# Replacements in an antibody against a bacterial 2OG-Fe(II) oxygenase

The target is a bacterial 2OG-Fe(II) oxygenase, or possibly one domain of it. The site spans helices, loops and strands, and mixes charged and hydrophobic side chains.

Target sequence: MTEPLIKPFAHPVNDTLMRALFFPNEFSPEECQRLQAIPADADLTRHYQQIAAQDMPVYTQNGRFESELLPYQPQNEWLFDRLGKILQSVNQDYYQFELGNLAGTQRVNFGPGDYLDWHLELGEGLFSLRKISLILFLSPASEYTGGKLEIGSSSQRHQNQSQGSLLIFPAYFMTRIHAVQSGKLAFLQTWVHGKNPFA

Starting antibody Fv: VH: EVKLVESGGGLVKPGGSLKLSCAASGFTVSDYAMSWVRQTADKRLEWVASITTGGTTYYSGSVKGRFTISRDIARNILYLQMSSLRSEDTAMYYCARDFWLIPIMAYWGQGTLVTVSA VL: DVVVTQTPLSLPVSLGDQASISCRSSQSLLNSDGEIYFEWYLQKPGQSPKLLIYKVYGRYSGVPDRFSGSGSGTDFTLKISRVEAEDLGVYYCFQVLNYPRTFGGGTKLEIK

This is the structural model for those sequences.
């Protein structure tokens, strides 16, 4: 993993808590193709959608997109191992949250007209336990127009969505995805939860 | 590929001590949460202890204060140090791999038998 | 502690029958990712327990589609649409959201 522009936490004050982290070229184009080919789990996806409709209503009220959950299976362990190690390293070096479990990893697709307006990764119920969000861009940027991801922090604007890059940020950040005009924006997203909400 | 092999079981008297080992191959023990699970003769399963990737330990109430889970990362071995053993600790002891951020025990060893009797 | 109550304790069947096993948790096992941290394990005679279903619905590798899980945050069911001889053994439910992690008491699936 290449070092981000923001230096790791070095003293009791932690300025990185307000910083999103971007890691280019973490997954190869070949790996991104493998990830797009993983069969989704229809039963896990359906259950998630029912809960999210209740406890994360912004996804349906202020967004239009498709998502599906990727199953934990022996042939996919390499993905979950790699995401877990990345998130552990980022948390150790930057955020130092108390972490519990990796959430279900989702493949998310935005076709023409699809969008997700300003939201937090935090929601009601158990969605209040989210600590860190990770986005891995799967589609080449040349294959779509629109679909820009924005971070609402006054000092940050994400400008790069290149295939194989990671965007990692605390769950309390405001983000949005502008409407896709043509083509398809695809990414993986996962979250790490704590046992408790932010204190 | 992933393989867990328990050892160190045997017969021990009440009040005695025993150290179980779980040799792991195909992965590094510090990359995953690891657990001990035991099964008594009536076939009931009881989770005994876990150690997280960061080294935090958890114990069932029935063993807390008497058992210590630990690991030797260099040798890739998980341990269960048992002390103040009681007859109700008699069980088959299994080593299992959790996943760091996905609590799924997909990989289990074959178990090692601990018998505590006078 | 989370108590997981499993019923029945013994389930005699004929081959080809449908089987249904229930578990109830004393606390909700629903996590913020919309998933329920509840699992089913099968132990065949002479073997270690093996993961069958994770997150209520997910069939682990090699598990036939005649097995299906369902449930809410507290009530869970495992169904086997047509029992085969290889399905015989003891089934356990297991909650993995809270420490201490807790198993149900087991259900022995056996021939009538």
């Amino acid at each position: 993993m290449t070092e981000p522009l923001i230096k790791p936490f070095a003293h009791p004050v932690n300025d990185t808590l307000m910083r999103a982290l971007f890691f280019p070229n973490e997954f190869s184009p070949e790996e991104c193709q493998r990830l797009q080919a993983i069969p989704a789990d229809a039963d896990l996806t359906r259950h998630y959608q029912q809960i999210a409709a209740q406890d994360m209503p912004v996804y349906t009220q202020n967004g239009r997109f498709e998502s599906e959950l990727l199953p934990y299976q022996p042939q996919n362990e390499w993905l979950f191992d790699r995401l877990g190690k990345i998130l552990q390293s980022v948390n150790q070096d930057y955020y130092q949250f108390e972490l519990g479990n990796l959430a279900g990893t989702q493949r998310v697709n935005f076709g023409p007209g699809d969008y997700l307006d300003w939201h937090l990764e935090l929601g009601e119920g158990l969605f209040s336990l989210r600590k860190i969000s990770l986005i891995l861009f799967l589609s080449p940027a040349s294959e779509y127009t629109g679909g820009k991801l924005e971070i609402g922090s006054s000092s940050q604007r994400h400008q790069n969505q290149s295939q194989g890059s990671l965007l990692i940020f605390p769950a309390y950040f405001m983000t949005r995805i502008h409407a896709v005009q043509s083509g398809k924006l695809a990414f993986l997203q996962t979250w790490v939860h704590g046992k408790n909400p932010f204190a | 590929e992933v393989k867990l092999v328990e050892s160190g079981g045997g017969l021990v008297k009440p009040g005695g001590s025993l150290k179980l080992s779980c040799a792991a191959s195909g992965f590094t023990v510090s990359d995953y949460a690891m657990s001990w699970v035991r099964q008594t003769a009536d076939k009931r399963l009881e989770w005994v202890a876990s150690i997280t990737t960061g080294g935090t330990t958890y114990y069932s109430g029935s063993v807390k204060g008497r058992f210590t889970i630990s690991r030797d990362i260099a040798r890739n071995i998980l341990y269960l140090q048992m002390s103040s053993l009681r007859s109700e600790d008699t069980a088959m002891y299994y080593c299992a791999r959790d996943f760091w951020l996905i609590p799924i025990m997909a990989y289990w060893g074959q178990g090692t038998l601990v018998t505590v009797s006078a | 502690d989370v108590v997981v109550t499993q019923t029945p304790l013994s389930l005699p069947v004929s081959l080809g029958d449908q089987a249904s096993i229930s578990c109830r948790s004393s606390q909700s096992l629903l996590n913020s990712d919309g998933e329920i941290y509840f699992e089913w394990y099968l132990q065949k005679p002479g073997q270690s327990p093996k993961l069958l279903i994770y997150k209520v619905y997910g069939r682990y590798s090699g598990v036939p589609d005649r097995f299906s899980g369902s449930g809410s945050g507290t009530d869970f069911t495992l169904k086997i649409s047509r029992v085969e001889a290889e399905d015989l053994g003891v089934y356990y439910c297991f909650q993995v959201l809270n420490y201490p992690r807790t198993f149900g008491g087991g259900t022995k699936l056996e021939i009538k």

Numbering runs sequentially along each chain shown, rather than by an antibody scheme. Every structure and binding outcome here is a prediction from modeling, with nothing measured. Each design is built on and compared with the baseline, the best design so far.

## Heavy-chain Tyr107Asn + light-chain Arg59Gln

What happens with amides at heavy-chain 107 and light-chain 59?

Prediction: The design ranks far worse. In the baseline, heavy-chain Tyr107 in CDR-H3 hydrogen-bonds to and lies against target Glu77, while light-chain Arg59 in CDR-L2 bonds to target Gln73 through its backbone. Asparagine may be too short to reach Glu77, but no reliable pose emerges to check this.

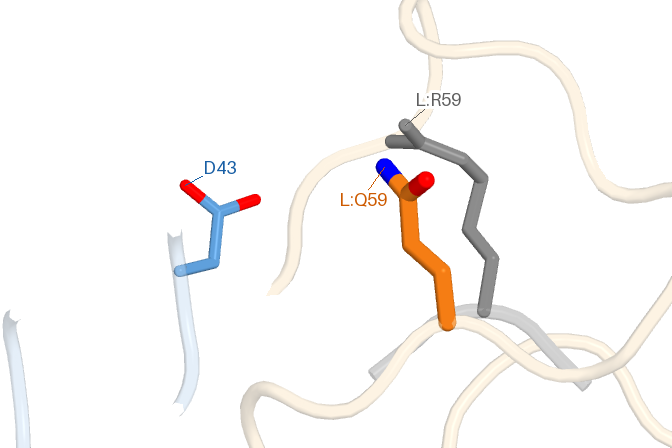
Light-chain Arg59Gln near target Asp43, with the old side chain gray, the new one orange and target residues blue. The close-ups each come from a single predicted structure, whose polar contacts are dashed; some don't hold up in repeat predictions, and the text doesn't count them.

## Heavy-chain Tyr32Asp

How does aspartate fare at heavy-chain 32 in CDR-H1?

Prediction: The effect is strongly negative. The tyrosine hydrogen-bonds to target Asp81, whereas the new design cannot be placed with confidence. Repulsion between neighboring carboxylates is a likely cause.

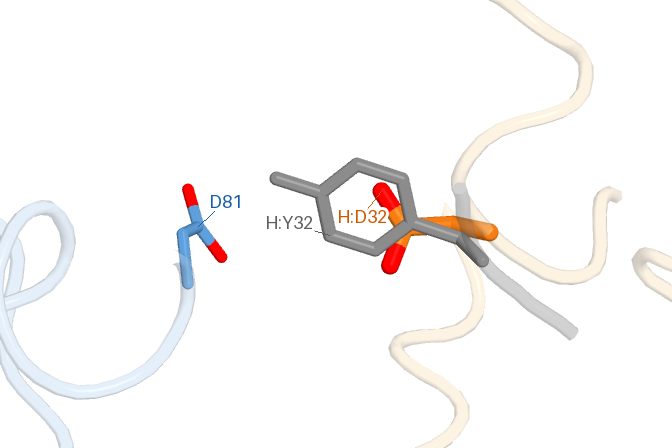
Heavy-chain Tyr32Asp beside target Asp81.

## Light-chain Tyr57Met + Arg59Asn

What follows from methionine at light-chain 57 and asparagine at 59, both in CDR-L2?

Prediction: This pair ranks much worse. Light-chain Tyr57 normally rests against target Asp43 and His47, and light-chain Arg59 makes its backbone bond to target Gln73. Losing a flat ring or a positive charge near Asp43 could matter, though the new pose is too uncertain to say.

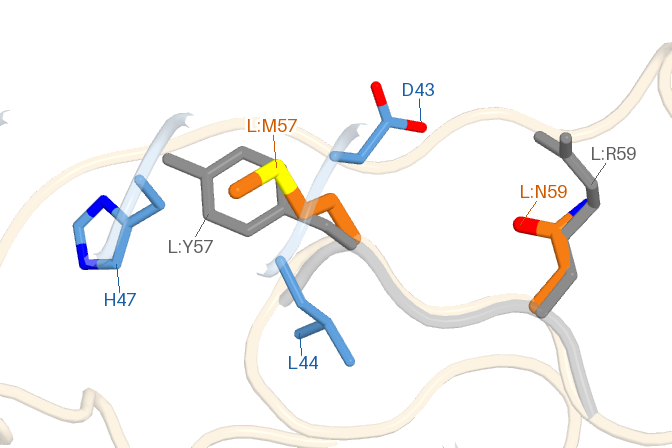
Light-chain Tyr57Met + Arg59Asn laid onto the earlier pose, with target Asp43, Leu44 and His47.

## Heavy-chain Leu101Phe + light-chain Ser32Leu

What do bulkier side chains do at heavy-chain 101 and light-chain 32?

Prediction: The design ranks worse. Heavy-chain Leu101 in CDR-H3 nestles against target Gly84 and Leu102, sharing a backbone hydrogen bond with the latter. Light-chain Ser32 in CDR-L1 hydrogen-bonds to target His193. The ring may crowd its site, and leucine lacks serine's hydroxyl, but no dependable pose separates these explanations.

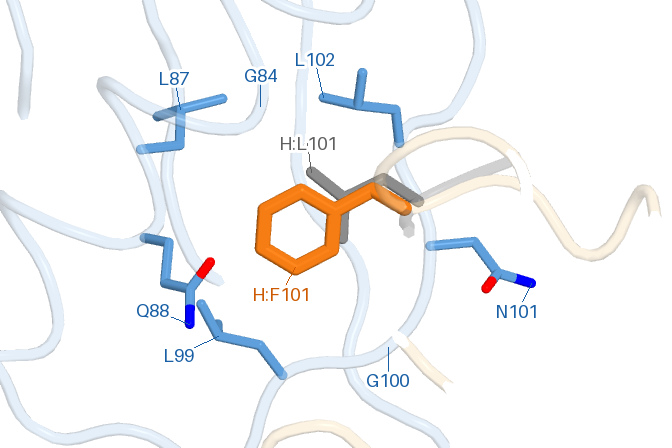
Heavy-chain Leu101Phe among target residues including Gly84, Gln88 and Leu102.

## Heavy-chain Tyr32Lys + light-chain Tyr99Asp

How does lysine at heavy-chain 32 fare alongside aspartate at light-chain 99?

Prediction: The pair ranks better and becomes the baseline. Heavy-chain Lys32 turns the hydrogen bond with target Asp81 into a salt bridge, while light-chain 99 in CDR-L3 has no consistent target contact before or after. Heavy-chain Tyr58 gains a hydrogen bond to target Lys195, and heavy-chain Asp31 stops packing against target Lys85. Charge pairing would explain both results at heavy-chain 32, although lysine is not tested alone.

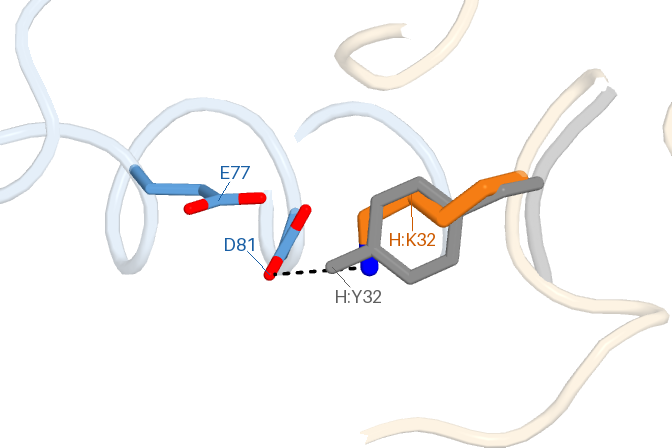
Heavy-chain Tyr32Lys with target Glu77 and Asp81.

## Light-chain Tyr60Leu + Ser61Tyr

What comes of leucine at light-chain 60 and tyrosine at 61 in CDR-L2?

Prediction: A large negative effect. Both original residues lie against target Pro74, and light-chain Ser61 also bonds to target Gln73 through its backbone. The new design has no trustworthy pose. Shifting the ring along by one position may spoil a close fit around this target loop.

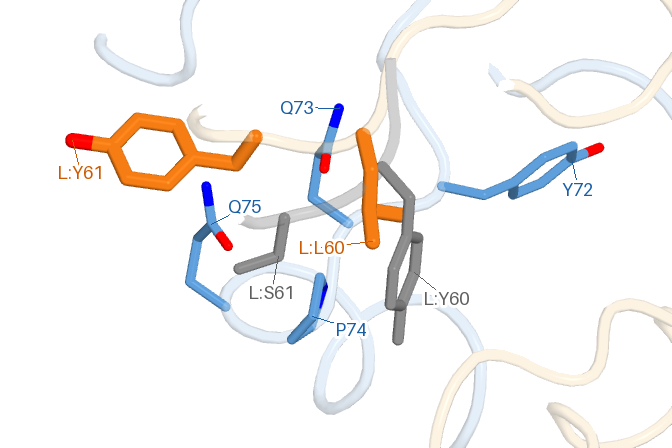
Light-chain Tyr60Leu + Ser61Tyr beside target Tyr72, Gln73, Pro74 and Gln75.

## Heavy-chain Gly54Arg + Leu101Ile

What is the effect of arginine at heavy-chain 54 with isoleucine at 101?

Prediction: The design ranks far worse. In CDR-H2, heavy-chain Arg54 hydrogen-bonds to target Gln92, where glycine had no lasting contact. Heavy-chain Ile101, however, only grazes target Gly84 and Asn101, losing leucine's packing and backbone bond with target Leu102. The bond from heavy-chain Tyr58 to target Lys195 also goes. Branching next to the backbone may unsettle CDR-H3, though arginine could share the blame.

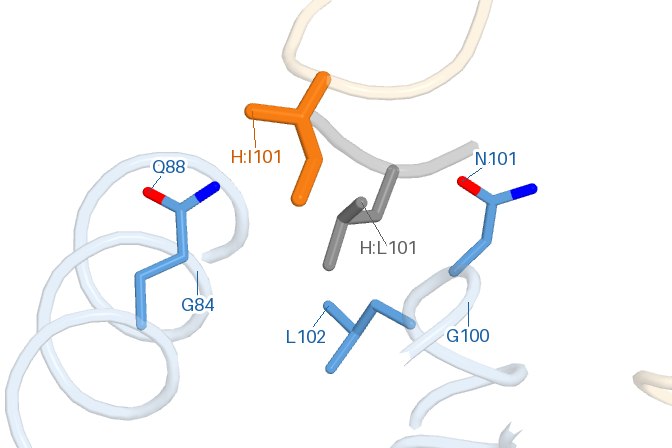
Heavy-chain Leu101Ile with target Gly84, Gln88, Asn101 and Leu102.

## Heavy-chain Asp98Glu + light-chain Glu35Asp

What happens when the acid at heavy-chain 98 lengthens and the one at light-chain 35 shortens?

Prediction: The effect is positive, and both replacements join the baseline. Light-chain Glu35 in CDR-L1 only brushed target Tyr72 and Gly104, whereas aspartate hydrogen-bonds to the Gly104 backbone. Heavy-chain 98 in CDR-H3 goes from no steady contact to grazing target Glu77, and heavy-chain Phe99 gains packing against target Phe80. The shorter acid seems better placed for backbone bonding, but neither replacement is isolated.

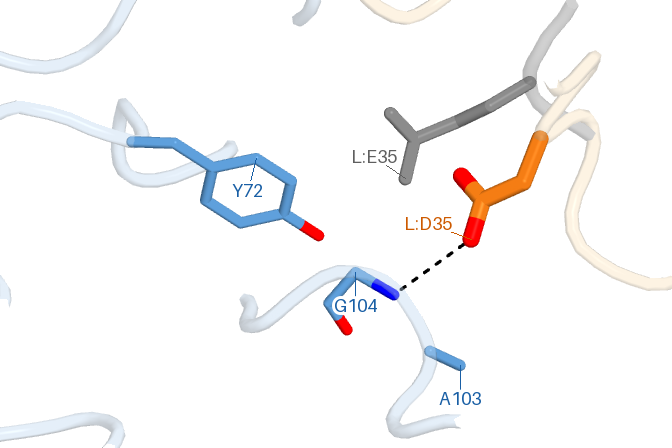
Light-chain Glu35Asp with target Tyr72, Ala103 and Gly104.

## Heavy-chain Glu98Asp + light-chain Asp33Lys

How does aspartate at heavy-chain 98 combine with lysine at light-chain 33?

Prediction: The combination ranks worse. Light-chain Asp33 in CDR-L1 has a salt bridge to target Arg130 and a hydrogen bond to target His193. Lysine loses both and merely skims target Ile51, Gln54 and Asp55. Heavy-chain 98 gives up its faint contact with target Glu77. The charge reversal near Arg130 looks the likelier cause.

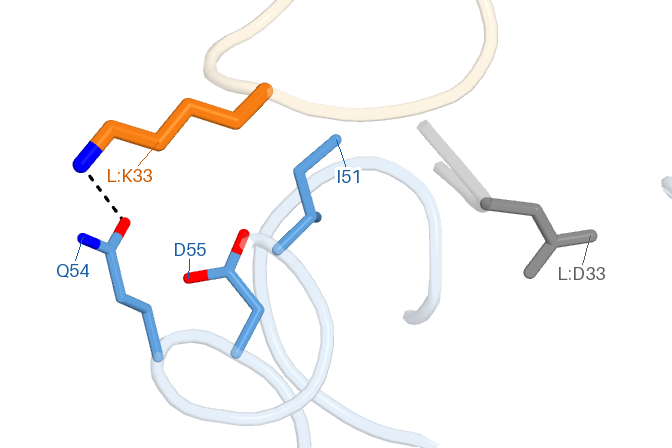
Light-chain Asp33Lys with target Ile51, Gln54 and Asp55, the old binder laid onto the new pose.

## Light-chain Tyr37Met + Tyr54Trp

What if the tyrosines at light-chain 37 and 54 become methionine and tryptophan?

Prediction: The ranking is much worse. Light-chain Tyr54, a framework residue, packs against target Leu44 and Tyr72 and hydrogen-bonds to the Tyr72 backbone. Light-chain Tyr37 in CDR-L1 lightly touches target Asn101 and Leu102. Tryptophan is larger and lacks the hydroxyl, which may disrupt the fit, but the new contacts cannot be established.

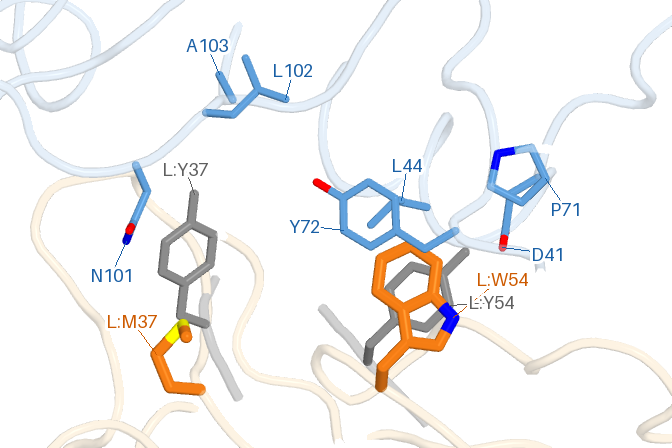
Light-chain Tyr37Met + Tyr54Trp with target residues including Leu44, Tyr72, Asn101 and Leu102.

## Heavy-chain Ile102Trp

How does tryptophan fare at heavy-chain 102 in CDR-H3?

Prediction: On its own, this replacement ranks far worse. Isoleucine fits against a hydrophobic cluster of target Tyr72, Phe80 and Leu102, while tryptophan keeps only Tyr72. Neighboring heavy-chain Leu101 also loses its backbone bond to target Leu102. The large ring probably cannot settle into the cluster and displaces the loop.

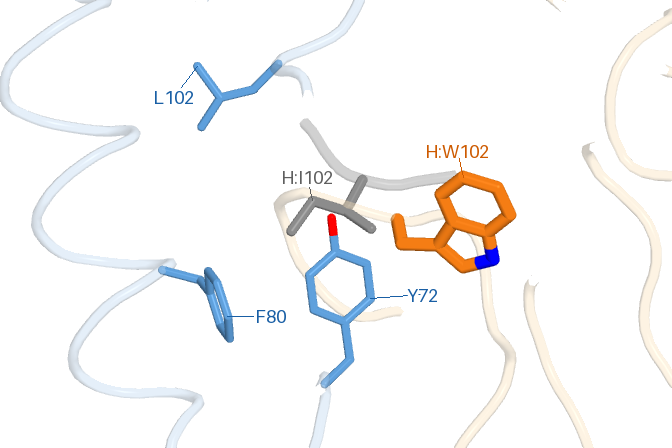
Heavy-chain Ile102Trp with target Tyr72, Phe80 and Leu102.

## Heavy-chain Ile102Met + light-chain Tyr60Gln

What about methionine at heavy-chain 102 with glutamine at light-chain 60?

Prediction: The effect is sharply negative. Heavy-chain Ile102 fills the hydrophobic cluster, and light-chain Tyr60 covers target Tyr72 and Pro74. No convincing pose is found after the change. Flexible side chains may match these surfaces less well than a compact branch and a ring.

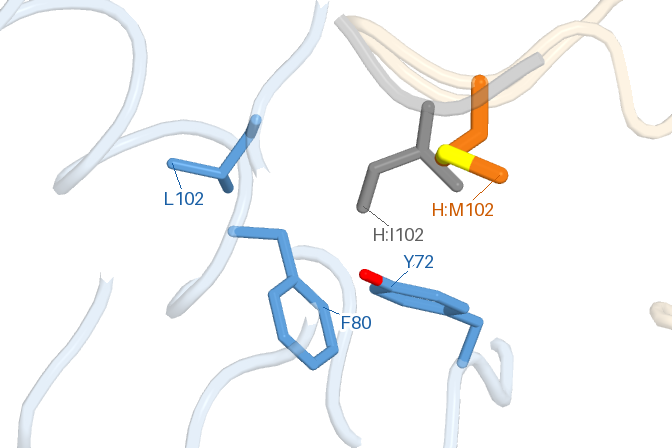
Heavy-chain Ile102Met beside target Tyr72, Phe80 and Leu102.

## Heavy-chain Gly54Leu + light-chain Gly34Ala

What do leucine at heavy-chain 54 and alanine at light-chain 34 bring?

Prediction: The design ranks better and is carried forward. Heavy-chain Leu54 reaches target Gln88, which glycine did not. Light-chain Ala34 in CDR-L1 packs against target Tyr48, replacing faint contacts with target His47, Ile51 and Met56. Light-chain Asp35 gains packing against target Ala103, though light-chain Asp33 loses its bond to target His193. Added nonpolar contact from either replacement may explain the gain.

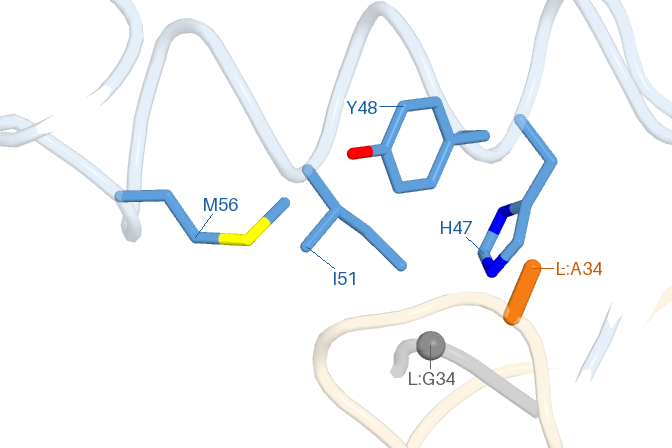
Light-chain Gly34Ala with target His47, Tyr48, Ile51 and Met56.

## Heavy-chain Asp31Ile + Leu101Gln

What results from isoleucine at heavy-chain 31 and glutamine at 101?

Prediction: The ranking is about level, so the baseline stays. Heavy-chain 31 in CDR-H1 loses its salt bridge to target Lys85. Heavy-chain Gln101 gives up packing against target Leu102 but keeps the backbone bond to it and adds a hydrogen bond to the target Gly100 backbone. Gains and losses may cancel, and preserving the backbone pairing may matter more than hydrophobicity here.

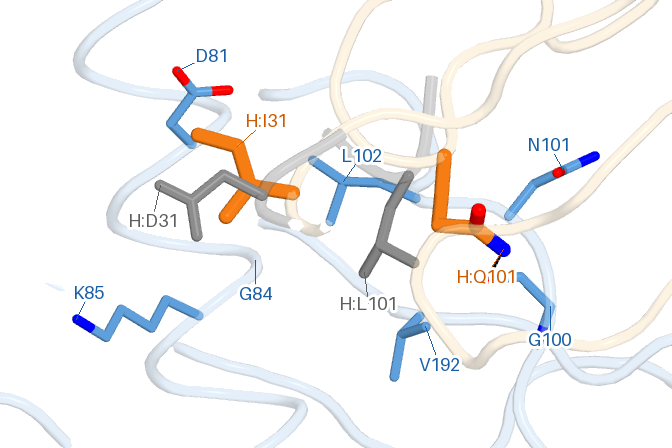
Heavy-chain Asp31Ile + Leu101Gln with target residues including Lys85, Gly100 and Leu102.

## Heavy-chain Trp100Leu

What does leucine do at heavy-chain 100 in CDR-H3?

Prediction: This single replacement has a positive effect and enters the baseline. Leucine keeps tryptophan's packing against target Asp81, Gly84 and Lys85, without its hydrogen bond to the Gly84 backbone. Heavy-chain Leu101 gains contact with target Gln88 and Asn101. Meanwhile, heavy-chain Asp31 loses its salt bridge to target Lys85, and heavy-chain Leu54 leaves target Gln88. The smaller side chain may let CDR-H3 sit more snugly against the helix.

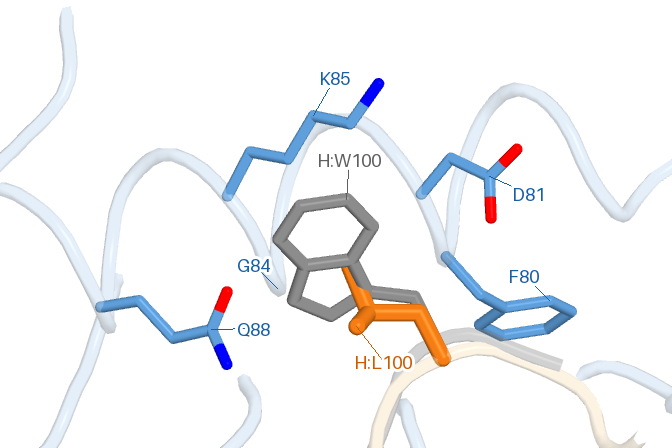
Heavy-chain Trp100Leu with target Phe80, Asp81, Gly84, Lys85 and Gln88.

## Heavy-chain Leu54Asp

How does aspartate fare at heavy-chain 54 in CDR-H2?

Prediction: The effect is roughly neutral, and leucine stays. Neither side chain holds a steady contact with the target in this setting, which probably explains why such different chemistry matters so little.

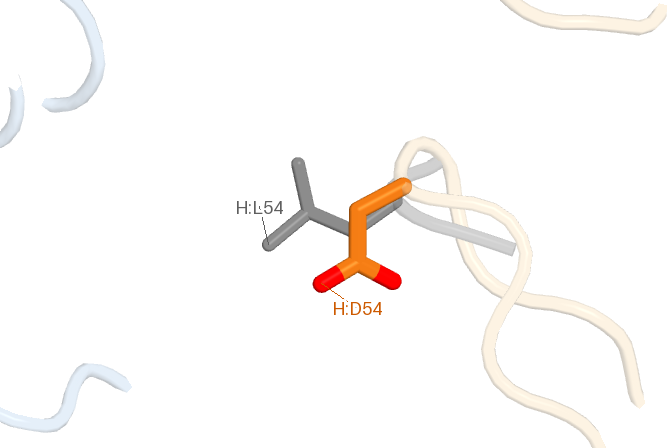
Heavy-chain Leu54Asp, with no target residue close enough to be drawn.

## The overall best design

The best design carries heavy-chain Tyr32Lys + Gly54Leu + Asp98Glu + Trp100Leu and light-chain Gly34Ala + Glu35Asp + Tyr99Asp. It ranks far better than the start, and its interface is modeled with confidence.

Final sequence: VH: EVKLVESGGGLVKPGGSLKLSCAASGFTVSDKAMSWVRQTADKRLEWVASITTLGTTYYSGSVKGRFTISRDIARNILYLQMSSLRSEDTAMYYCAREFLLIPIMAYWGQGTLVTVSA VL: DVVVTQTPLSLPVSLGDQASISCRSSQSLLNSDADIYFEWYLQKPGQSPKLLIYKVYGRYSGVPDRFSGSGSGTDFTLKISRVEAEDLGVYYCFQVLNDPRTFGGGTKLEIK

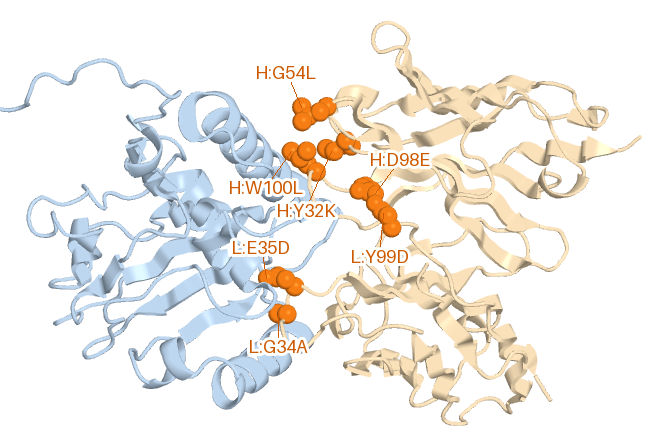
The whole final complex, target pale blue and binder pale orange, with side chains that differ from the start as orange spheres.

## What the target wants from a binder

The predictions favor a closely fitted hydrophobic CDR-H3. Heavy-chain Ile102 meets target Tyr72, Phe80 and Leu102, flanked by heavy-chain Phe99 and Ile104. Leucine suits heavy-chain 100 better than tryptophan. Heavy-chain 101 appears to need a side chain that preserves backbone pairing with target Leu102, as leucine and glutamine do.

Target Glu77 and Asp81 favor positive charges and hydrogen-bond donors, supplied by heavy-chain Lys32, Arg97 and Tyr107. On the light chain, the predictions favor keeping Tyr54, Tyr57 and Tyr60 against target Leu44, His47, Tyr72 and Pro74. Light-chain Arg59 pairs with target Asp43, and light-chain Ser61 fits beside target Pro74. Small Ala34 and short Asp35 on that chain suit target Tyr48 and the Gly104 backbone. This light-chain evidence all comes from paired replacements.

The clearest things to avoid are aspartate at heavy-chain 32 and tryptophan at heavy-chain 102. Paired replacements also caution against phenylalanine or isoleucine at heavy-chain 101 and lysine at light-chain 33.